# Substitutions in a minibinder against a Halodesulfovibrio protein

The target is a leucine-rich repeat domain-containing protein from Halodesulfovibrio, and the sequence used may be a single domain of it. The site spans its N-terminal strand, a second strand further along the chain, and neighbouring helices and loops.

Target sequence: MQYDKTIRFGVDNFIMLDRIVQYDDKTLTAEKKFINAPAYLALEAMAQTGGLHFRKCMNFSRHAFLLSIQQSPLLRAAAFSGCATTTVVQTALTDSTAAYDISFTCEEIALEGSFLFGSTEFGAQFSKDSLTTHYRELFQWLQNA

Starting minibinder, 63 residues: MYKFRARVLVIKASGEKIERTYLFETDDDPARDGSAAILYVLKQLAKEFPGDDVDLLYKVELL

Computed backbone of the complex, before any changes:
Amino acid sequence: MQYDKTIRFGVDNFIMLDRIVQYDDKTLTAEKKFINAPAYLALEAMAQTGGLHFRKCMNFSRHAFLLSIQQSPLLRAAAFSGCATTTVVQTALTDSTAAYDISFTCEEIALEGSFLFGSTEFGAQFSKDSLTTHYRELFQWLQNA
Amino acid sequence: MYKFRARVLVIKASGEKIERTYLFETDDDPARDGSAAILYVLKQLAKEFPGDDVDLLYKVELL
Repeated sequence: MQYDKTIRFGVDNFIMLDRIVQYDDKTLTAEKKFINAPAYLALEAMAQTGGLHFRKCMNFSRHAFLLSIQQSPLLRAAAFSGCATTTVVQTALTDSTAAYDISFTCEEIALEGSFLFGSTEFGAQFSKDSLTTHYRELFQWLQNA
Repeated sequence: MYKFRARVLVIKASGEKIERTYLFETDDDPARDGSAAILYVLKQLAKEFPGDDVDLLYKVELL
């Protein structure tokens, strides 16, 4: 086996939320406008929205990782456009994990899935204070969009 | 530098099961909650199974 290639985060179009519509300690609803987007970006939007809620639950003090997805339907070929809504509902929480039921709707597209996230300390590459501040500011920015 | 192993079981509508393992690494801050692993995997699966409706069992390990 070999490593395929380095994937870089931080490209401007990698954020799959334009704004947070509603938030409480168990749920988050976000919106994003898509233009001719490949179908797999819907799954990315679901993952980012659940992860952001989990990060908020941890007061942005830990890194969140996606651990598993079970979703239906998946991997359709058709591109999609429209204003999409992602809704996450936390169904379980431990010290280091969270489970979510997540839905995504955009025009005629509807996806649902069960997502499991884990958490870990931030890596040594970036300071914990800087990362905590970054995610907190991102959350606030999305709330005020 | 983060190193990941993604293991995916693809279940086609026919019931056929196909297993895939991906190794990749990134030097970026996973500010997007580590979803780069899933986006990369989803892009590869879309190329291999274009137009198929599939179920996935998906796991990612930080190495």

All structures and effects on binding here are computed, so they are plausible estimates rather than measurements. Each variant is compared with the parent sequence, meaning the best design up to that point. Substitutions are always in the binder, and target residues are labelled as such.

## L56->V

Q: L56, in the binder's third strand, grazes target I69 and Q70. What does a shorter valine do here?

A: It is predicted to impair binding, so leucine stays. The variant cannot be placed reliably on the target, which leaves no contacts to explain the result.

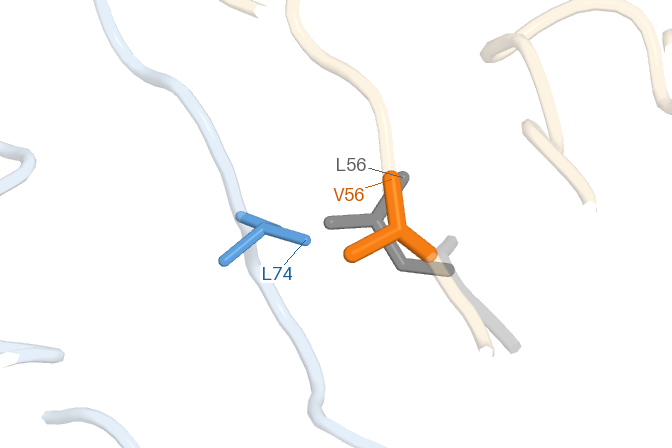
L56->V overlaid on the parent's pose near target L74, with the old side chain gray, the new one orange and target residues blue. Only one of the repeated predictions is pictured each time, with dashes for its possible hydrogen bonds; a bond that most other predictions lack is treated as absent in the text.

## L56->F

Q: Starting from the same faint contact with target I69 and Q70, how does a larger, aromatic side chain fare?

A: Phenylalanine is predicted to be deleterious and is not kept. Its complex is also too uncertain to interpret.

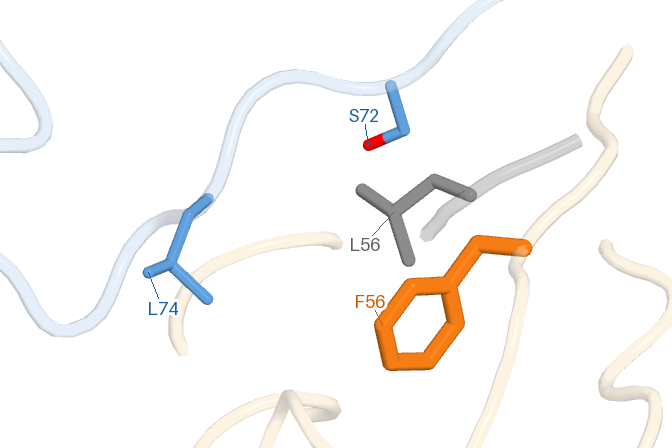
L56->F beside target S72 and L74.

## D52->W

Q: Binder loop residue D52 lightly touches target L74, L75 and R76. What if tryptophan replaces this small acid?

A: The substitution is predicted to be damaging and is dropped. No dependable pose emerges, so any cost of losing a negative charge near target R76 is conjecture.

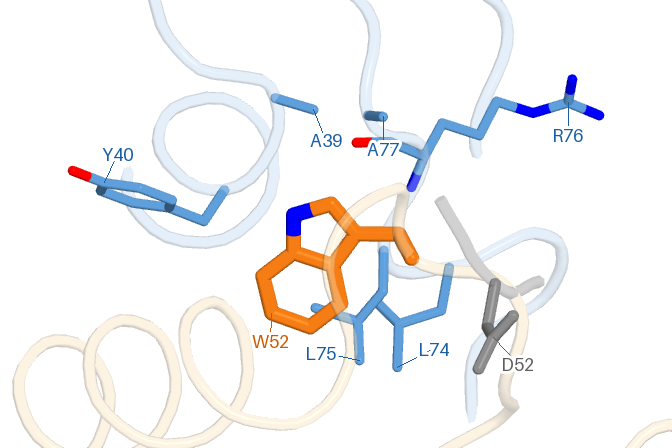
D52->W overlaid on the parent's pose, with target A39, Y40, L74, L75, R76 and A77.

## I38->F

Q: I38, on the binder's helix, rests against target L66. What follows when it becomes phenylalanine?

A: This is predicted to stabilize the complex greatly, and F38 enters the parent sequence. The ring reaches target A47 and I69 as well as L66, probably filling this hydrophobic patch more completely than isoleucine. The binder shifts, bringing its D53 against target P73 and into a salt bridge with target R76, while its R32 leaves target F14.

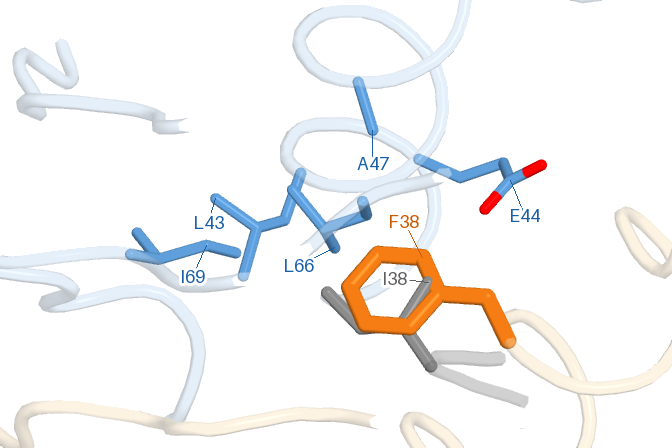
I38->F among target L43, E44, A47, L66 and I69.

## E25->I

Q: E25, in the binder's second strand, shares a backbone hydrogen bond with target I7. How does isoleucine, a common strand residue, compare?

A: It is predicted to be strongly deleterious, and glutamate remains. I25 only brushes target K5, T6 and I7, without the backbone bond. The shifted binder gains some contacts, but its D33 loses a hydrogen bond to target Y135. Strand preference alone is apparently not enough to preserve this pairing.

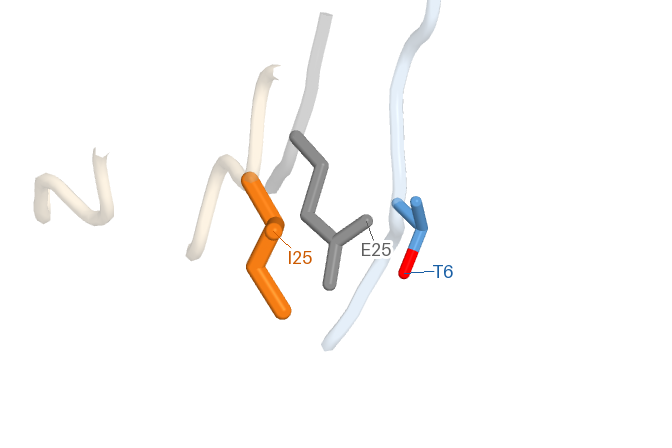
E25->I near target T6, with the parent overlaid on the new pose.

## E25->Y

Q: What happens if E25, with its backbone bond to target I7, becomes tyrosine instead?

A: Tyrosine is predicted to impair binding and is set aside. Y25 pairs with the backbone of target K5 and I7 and lies against T6, but the binder moves, separating its D28 from target F9 and its D33 from target Y135. Both replacements suggest that glutamate helps set the binder's overall position.

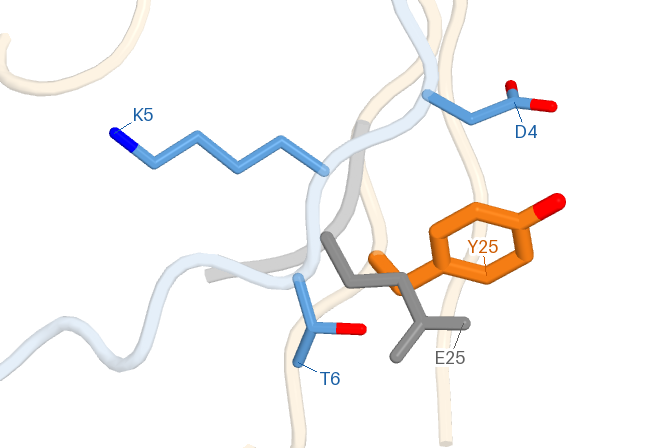
E25->Y near target D4, K5 and T6, with the parent overlaid on the new pose.

## L57->I

Q: L57, in the binder's third strand, makes marginal contact with target L67 and S68. What is the effect of its isomer, isoleucine?

A: The swap is predicted to destabilize the complex severely, so leucine stays. I57 skims target I69 and Q70 instead, and binder D33 and D53 lose their contacts with target Y135 and P73, respectively. Branching nearer the backbone may displace the strand, though such light local contacts do not explain so large an effect.

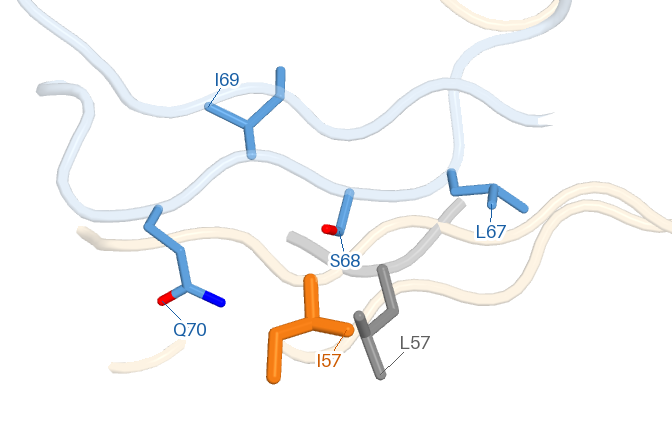
L57->I alongside target L67, S68, I69 and Q70.

## A31->L

Q: A31, in a binder loop, just reaches target L131. What does the longer leucine do?

A: It is predicted to be damaging and is not carried forward. L31 meets target H134, but the pose changes and hydrogen bonds disappear between binder D33 and target Y135 and between binder V54 and target S72. The extra bulk may push the binder away from more useful contacts.

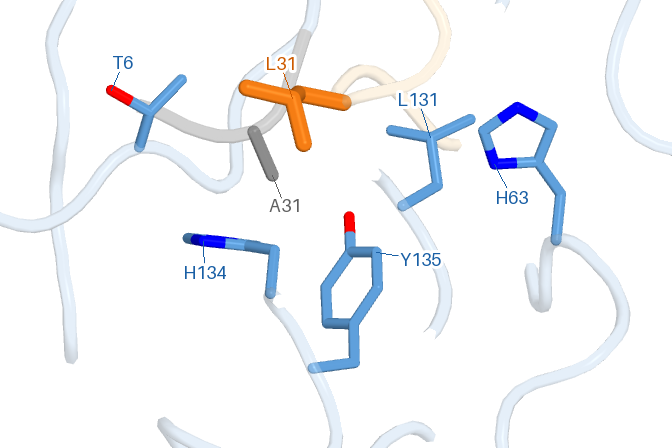
A31->L with target T6, H63, L131, H134 and Y135.

## V54->S

Q: Binder loop residue V54 forms a backbone hydrogen bond with target S72. How does a small, polar serine fare?

A: Serine is predicted to impair binding, and valine is retained. The backbone bond survives and binder L56 gains packing against target I69, so the contacts offer no clear explanation. Valine's nonpolar, branched side chain may help steady the loop.

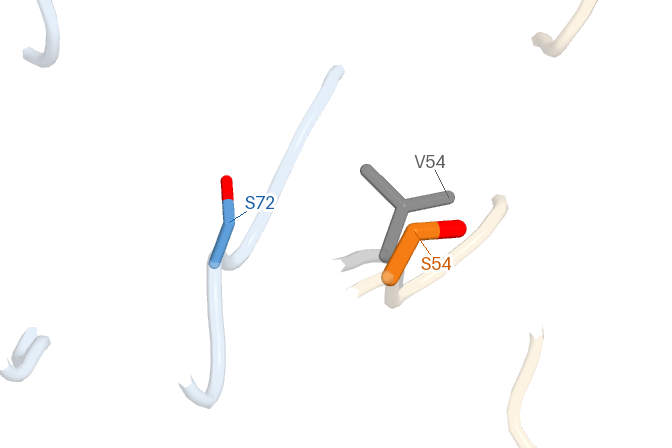
V54->S beside target S72.

## R32->F

Q: R32, in a binder loop, grazes target F126. What if it too becomes phenylalanine?

A: The change is predicted to be deleterious, so arginine stays. F32 finds no lasting partner on the target, and as the binder shifts, its G51 loses a backbone bond with target L75. A flexible, polar side chain may suit this edge of the site better than a ring.

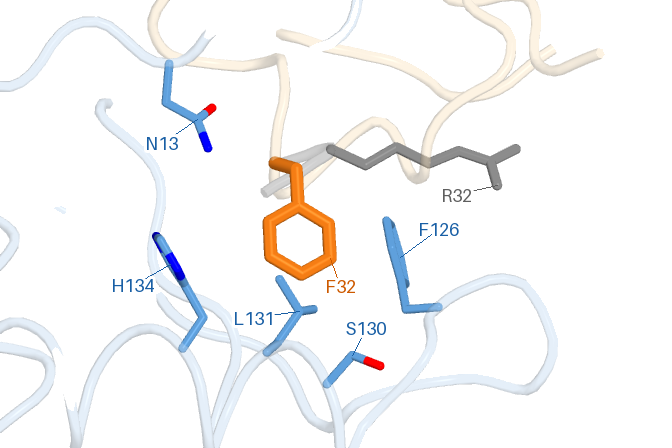
R32->F with target N13, F126, S130, L131 and H134.

## P30->E

Q: P30, in the same binder loop, has no consistent contact with the target. What comes of replacing it with glutamate?

A: The substitution is predicted to be advantageous, and E30 joins F38 in the parent sequence. It only brushes target V11, but the binder resettles: its L23 meets target T6 and pairs with the backbone of target I7, and its F24 lies against target F9. Some contacts go, including binder D53's salt bridge to target R76. Removing the rigid proline plausibly frees the loop and lets the second strand fit better.

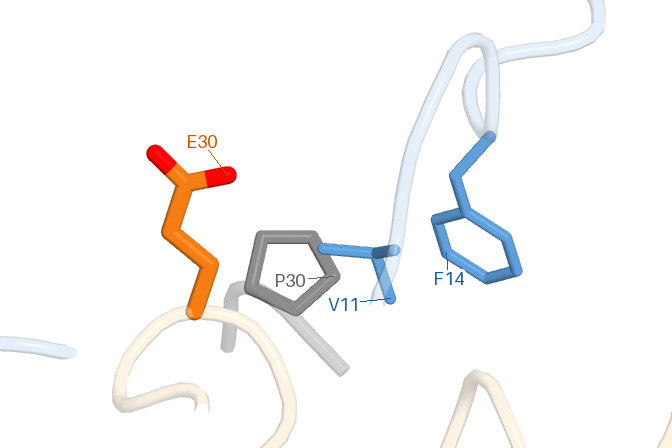
P30->E near target V11 and F14.

## V54->Y

Q: In this parent sequence, binder V54 still pairs with the backbone of target S72. How does tyrosine compare?

A: It is predicted to destabilize the complex and is dropped. Y54 packs and forms its backbone bond with target L75 instead, and the binder adopts a different pose. The ring is probably too large for valine's place.

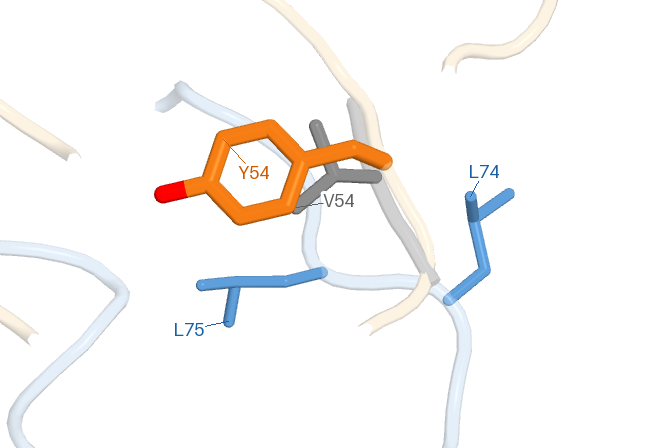
V54->Y near target L74 and L75, with the parent overlaid on the new pose.

## Y40->K

Q: The binder's helix residue Y40 lies against target F9 and hydrogen-bonds to the backbone of target G10. What does lysine do there?

A: Lysine is predicted to be highly damaging, so tyrosine remains. K40 still touches target F9, but the bond to G10 is gone, and the shifted binder loses contacts with target F126, S130 and L131. Tyrosine likely suits this spot because its ring both packs and holds a hydroxyl in position.

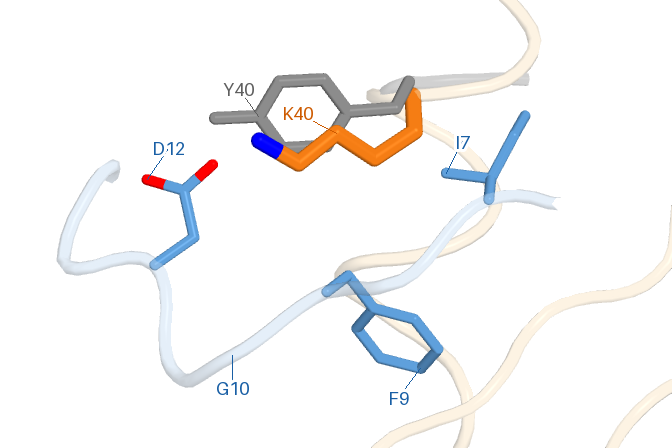
Y40->K with target I7, F9, G10 and D12.

## D52->E

Q: Binder D52 now sits at the fringe of target P73, L74 and L75. What happens when the acid grows by one methylene group?

A: Glutamate is predicted to improve binding, and E52 is added to the parent sequence. Its backbone forms a hydrogen bond with that of target L74. The side chain presumably acts indirectly, keeping the charge while allowing a loop shape that pairs with the target.

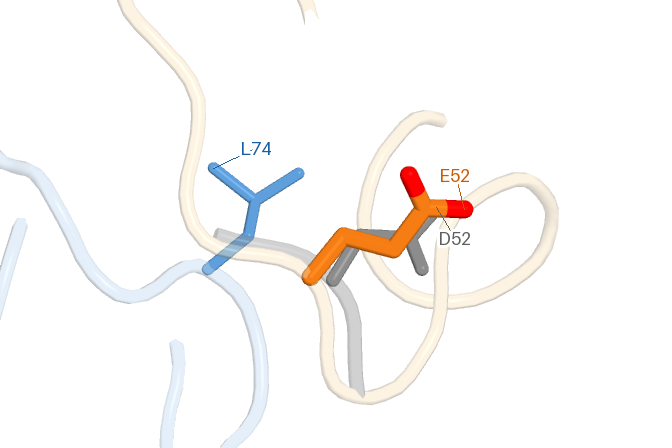
D52->E beside target L74.

## T26->L

Q: T26, in the binder's second strand, touches target F9 and hydrogen-bonds to its backbone. How does leucine fare?

A: It is predicted to be deleterious and is not kept. L26 makes no persistent target contact, and the binder moves, losing packing from its R5 and T21 to target Y3. Leucine lacks threonine's hydroxyl, which probably pins this end of the strand.

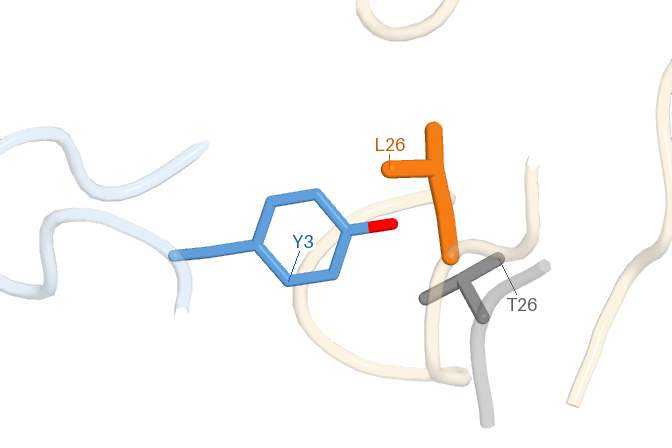
T26->L with target Y3 and the parent overlaid on the new pose.

## L56->F on P30->E + I38->F + D52->E

Q: Binder L56 now packs against target I69 and pairs with its backbone. What does phenylalanine do in this setting?

A: It is predicted to impair binding severely, and leucine again stays. F56 touches target L43, I69 and L75, but its backbone bonds to target S72 instead. Across the interface, binder E25 loses its backbone bond with target F9. Making room for the ring seems to pull the paired strands out of alignment.

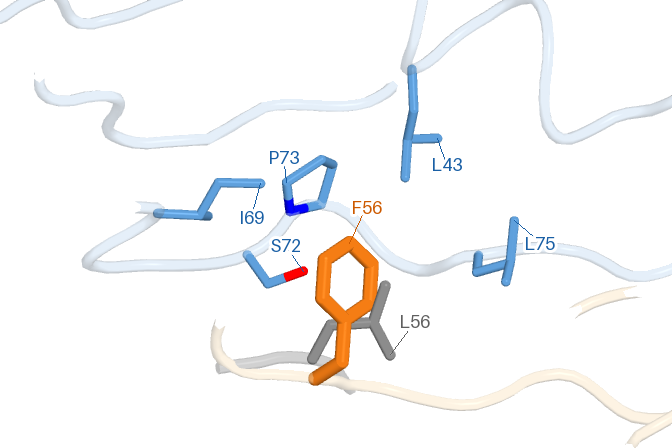
L56->F among target L43, I69, S72, P73 and L75, with the parent overlaid on the new pose.

## A36->L

Q: A36, on the binder's helix, sits against target F9 and F14. What if it becomes leucine?

A: This is predicted to be damaging, so alanine is retained. L36 keeps those contacts and adds target V11, but binder Y40 loses its bond to target G10, and binder A31 leaves target F9. The salt bridge with target R8 passes from binder E25 to D27. Leucine may crowd an already snug region.

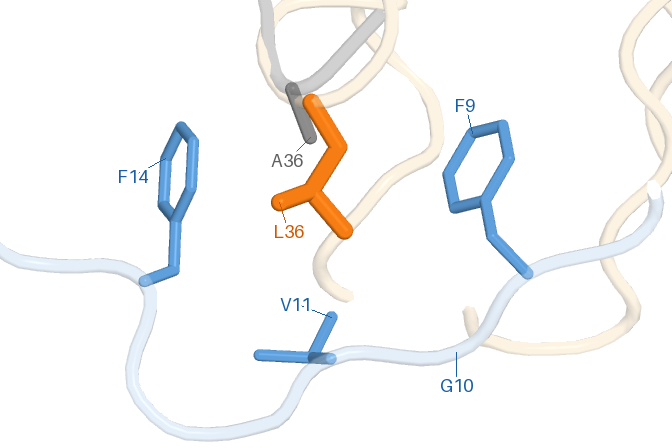
A36->L among target F9, G10, V11 and F14.

## V54->W

Q: Binder V54 hydrogen-bonds through its backbone to target S72 and now rests against target L74. What is the effect of tryptophan?

A: Tryptophan is predicted to destabilize the complex greatly and is not adopted. Like tyrosine, it moves its packing and backbone bond to target L75. The binder shifts and loses distant contacts with target Y3 and D4. With serine also unfavorable, the position appears to need a compact nonpolar residue.

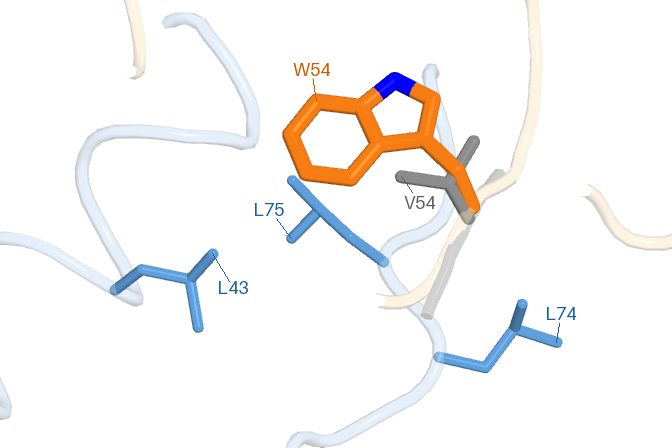
V54->W near target L43, L74 and L75, with the parent overlaid on the new pose.

## P30->E + I38->F + D52->E

The best design carries these three substitutions. It is predicted to bind far better than the starting design, and its interface is modelled with confidence.

Final sequence: MYKFRARVLVIKASGEKIERTYLFETDDDEARDGSAAFLYVLKQLAKEFPGEDVDLLYKVELL

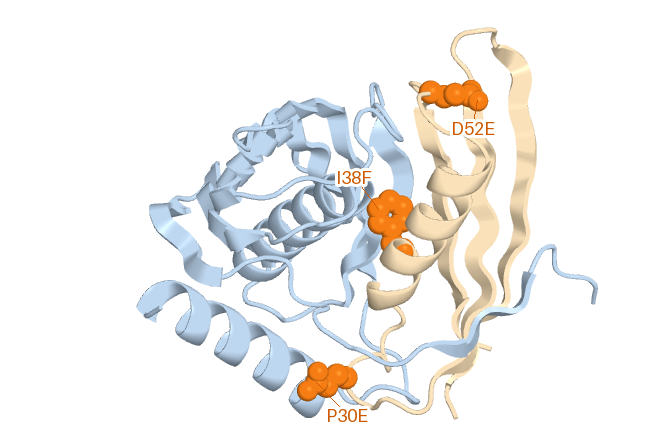
The whole final complex, with the target pale blue, the binder pale orange and the side chains of P30->E + I38->F + D52->E as orange spheres.

## What this target wants from a binder

The predictions favor a largely hydrophobic helix face flanked by backbone pairing. On the binder's helix, aromatic F38 covers target A47, L66 and I69, while binder L39 and L42 lie against the target helix around Y40. Near target F9, the binder does best with a small A36 and with the ring and hydroxyl of its own Y40.

On one flank, binder residues 21 to 26 run along target D4 to F9, with an acid favored at 25, opposite target R8, and threonine at 26. On the other, binder E52, V54, L56 and Y58 pair with the backbone of target L74, S72, I69 and L67, respectively. Here the predictions prefer glutamate at 52, valine at 54 and leucine at 56 and 57. In the loop before the binder's helix, they favor glutamate over proline at 30, alanine at 31 and arginine at 32.

They argue against aromatic bulk at binder positions 32, 54 and 56, leucine at 26, 31 and 36, and lysine at 40. Added local packing tends to be unfavorable in these predictions when it costs hydrogen bonds elsewhere in the interface.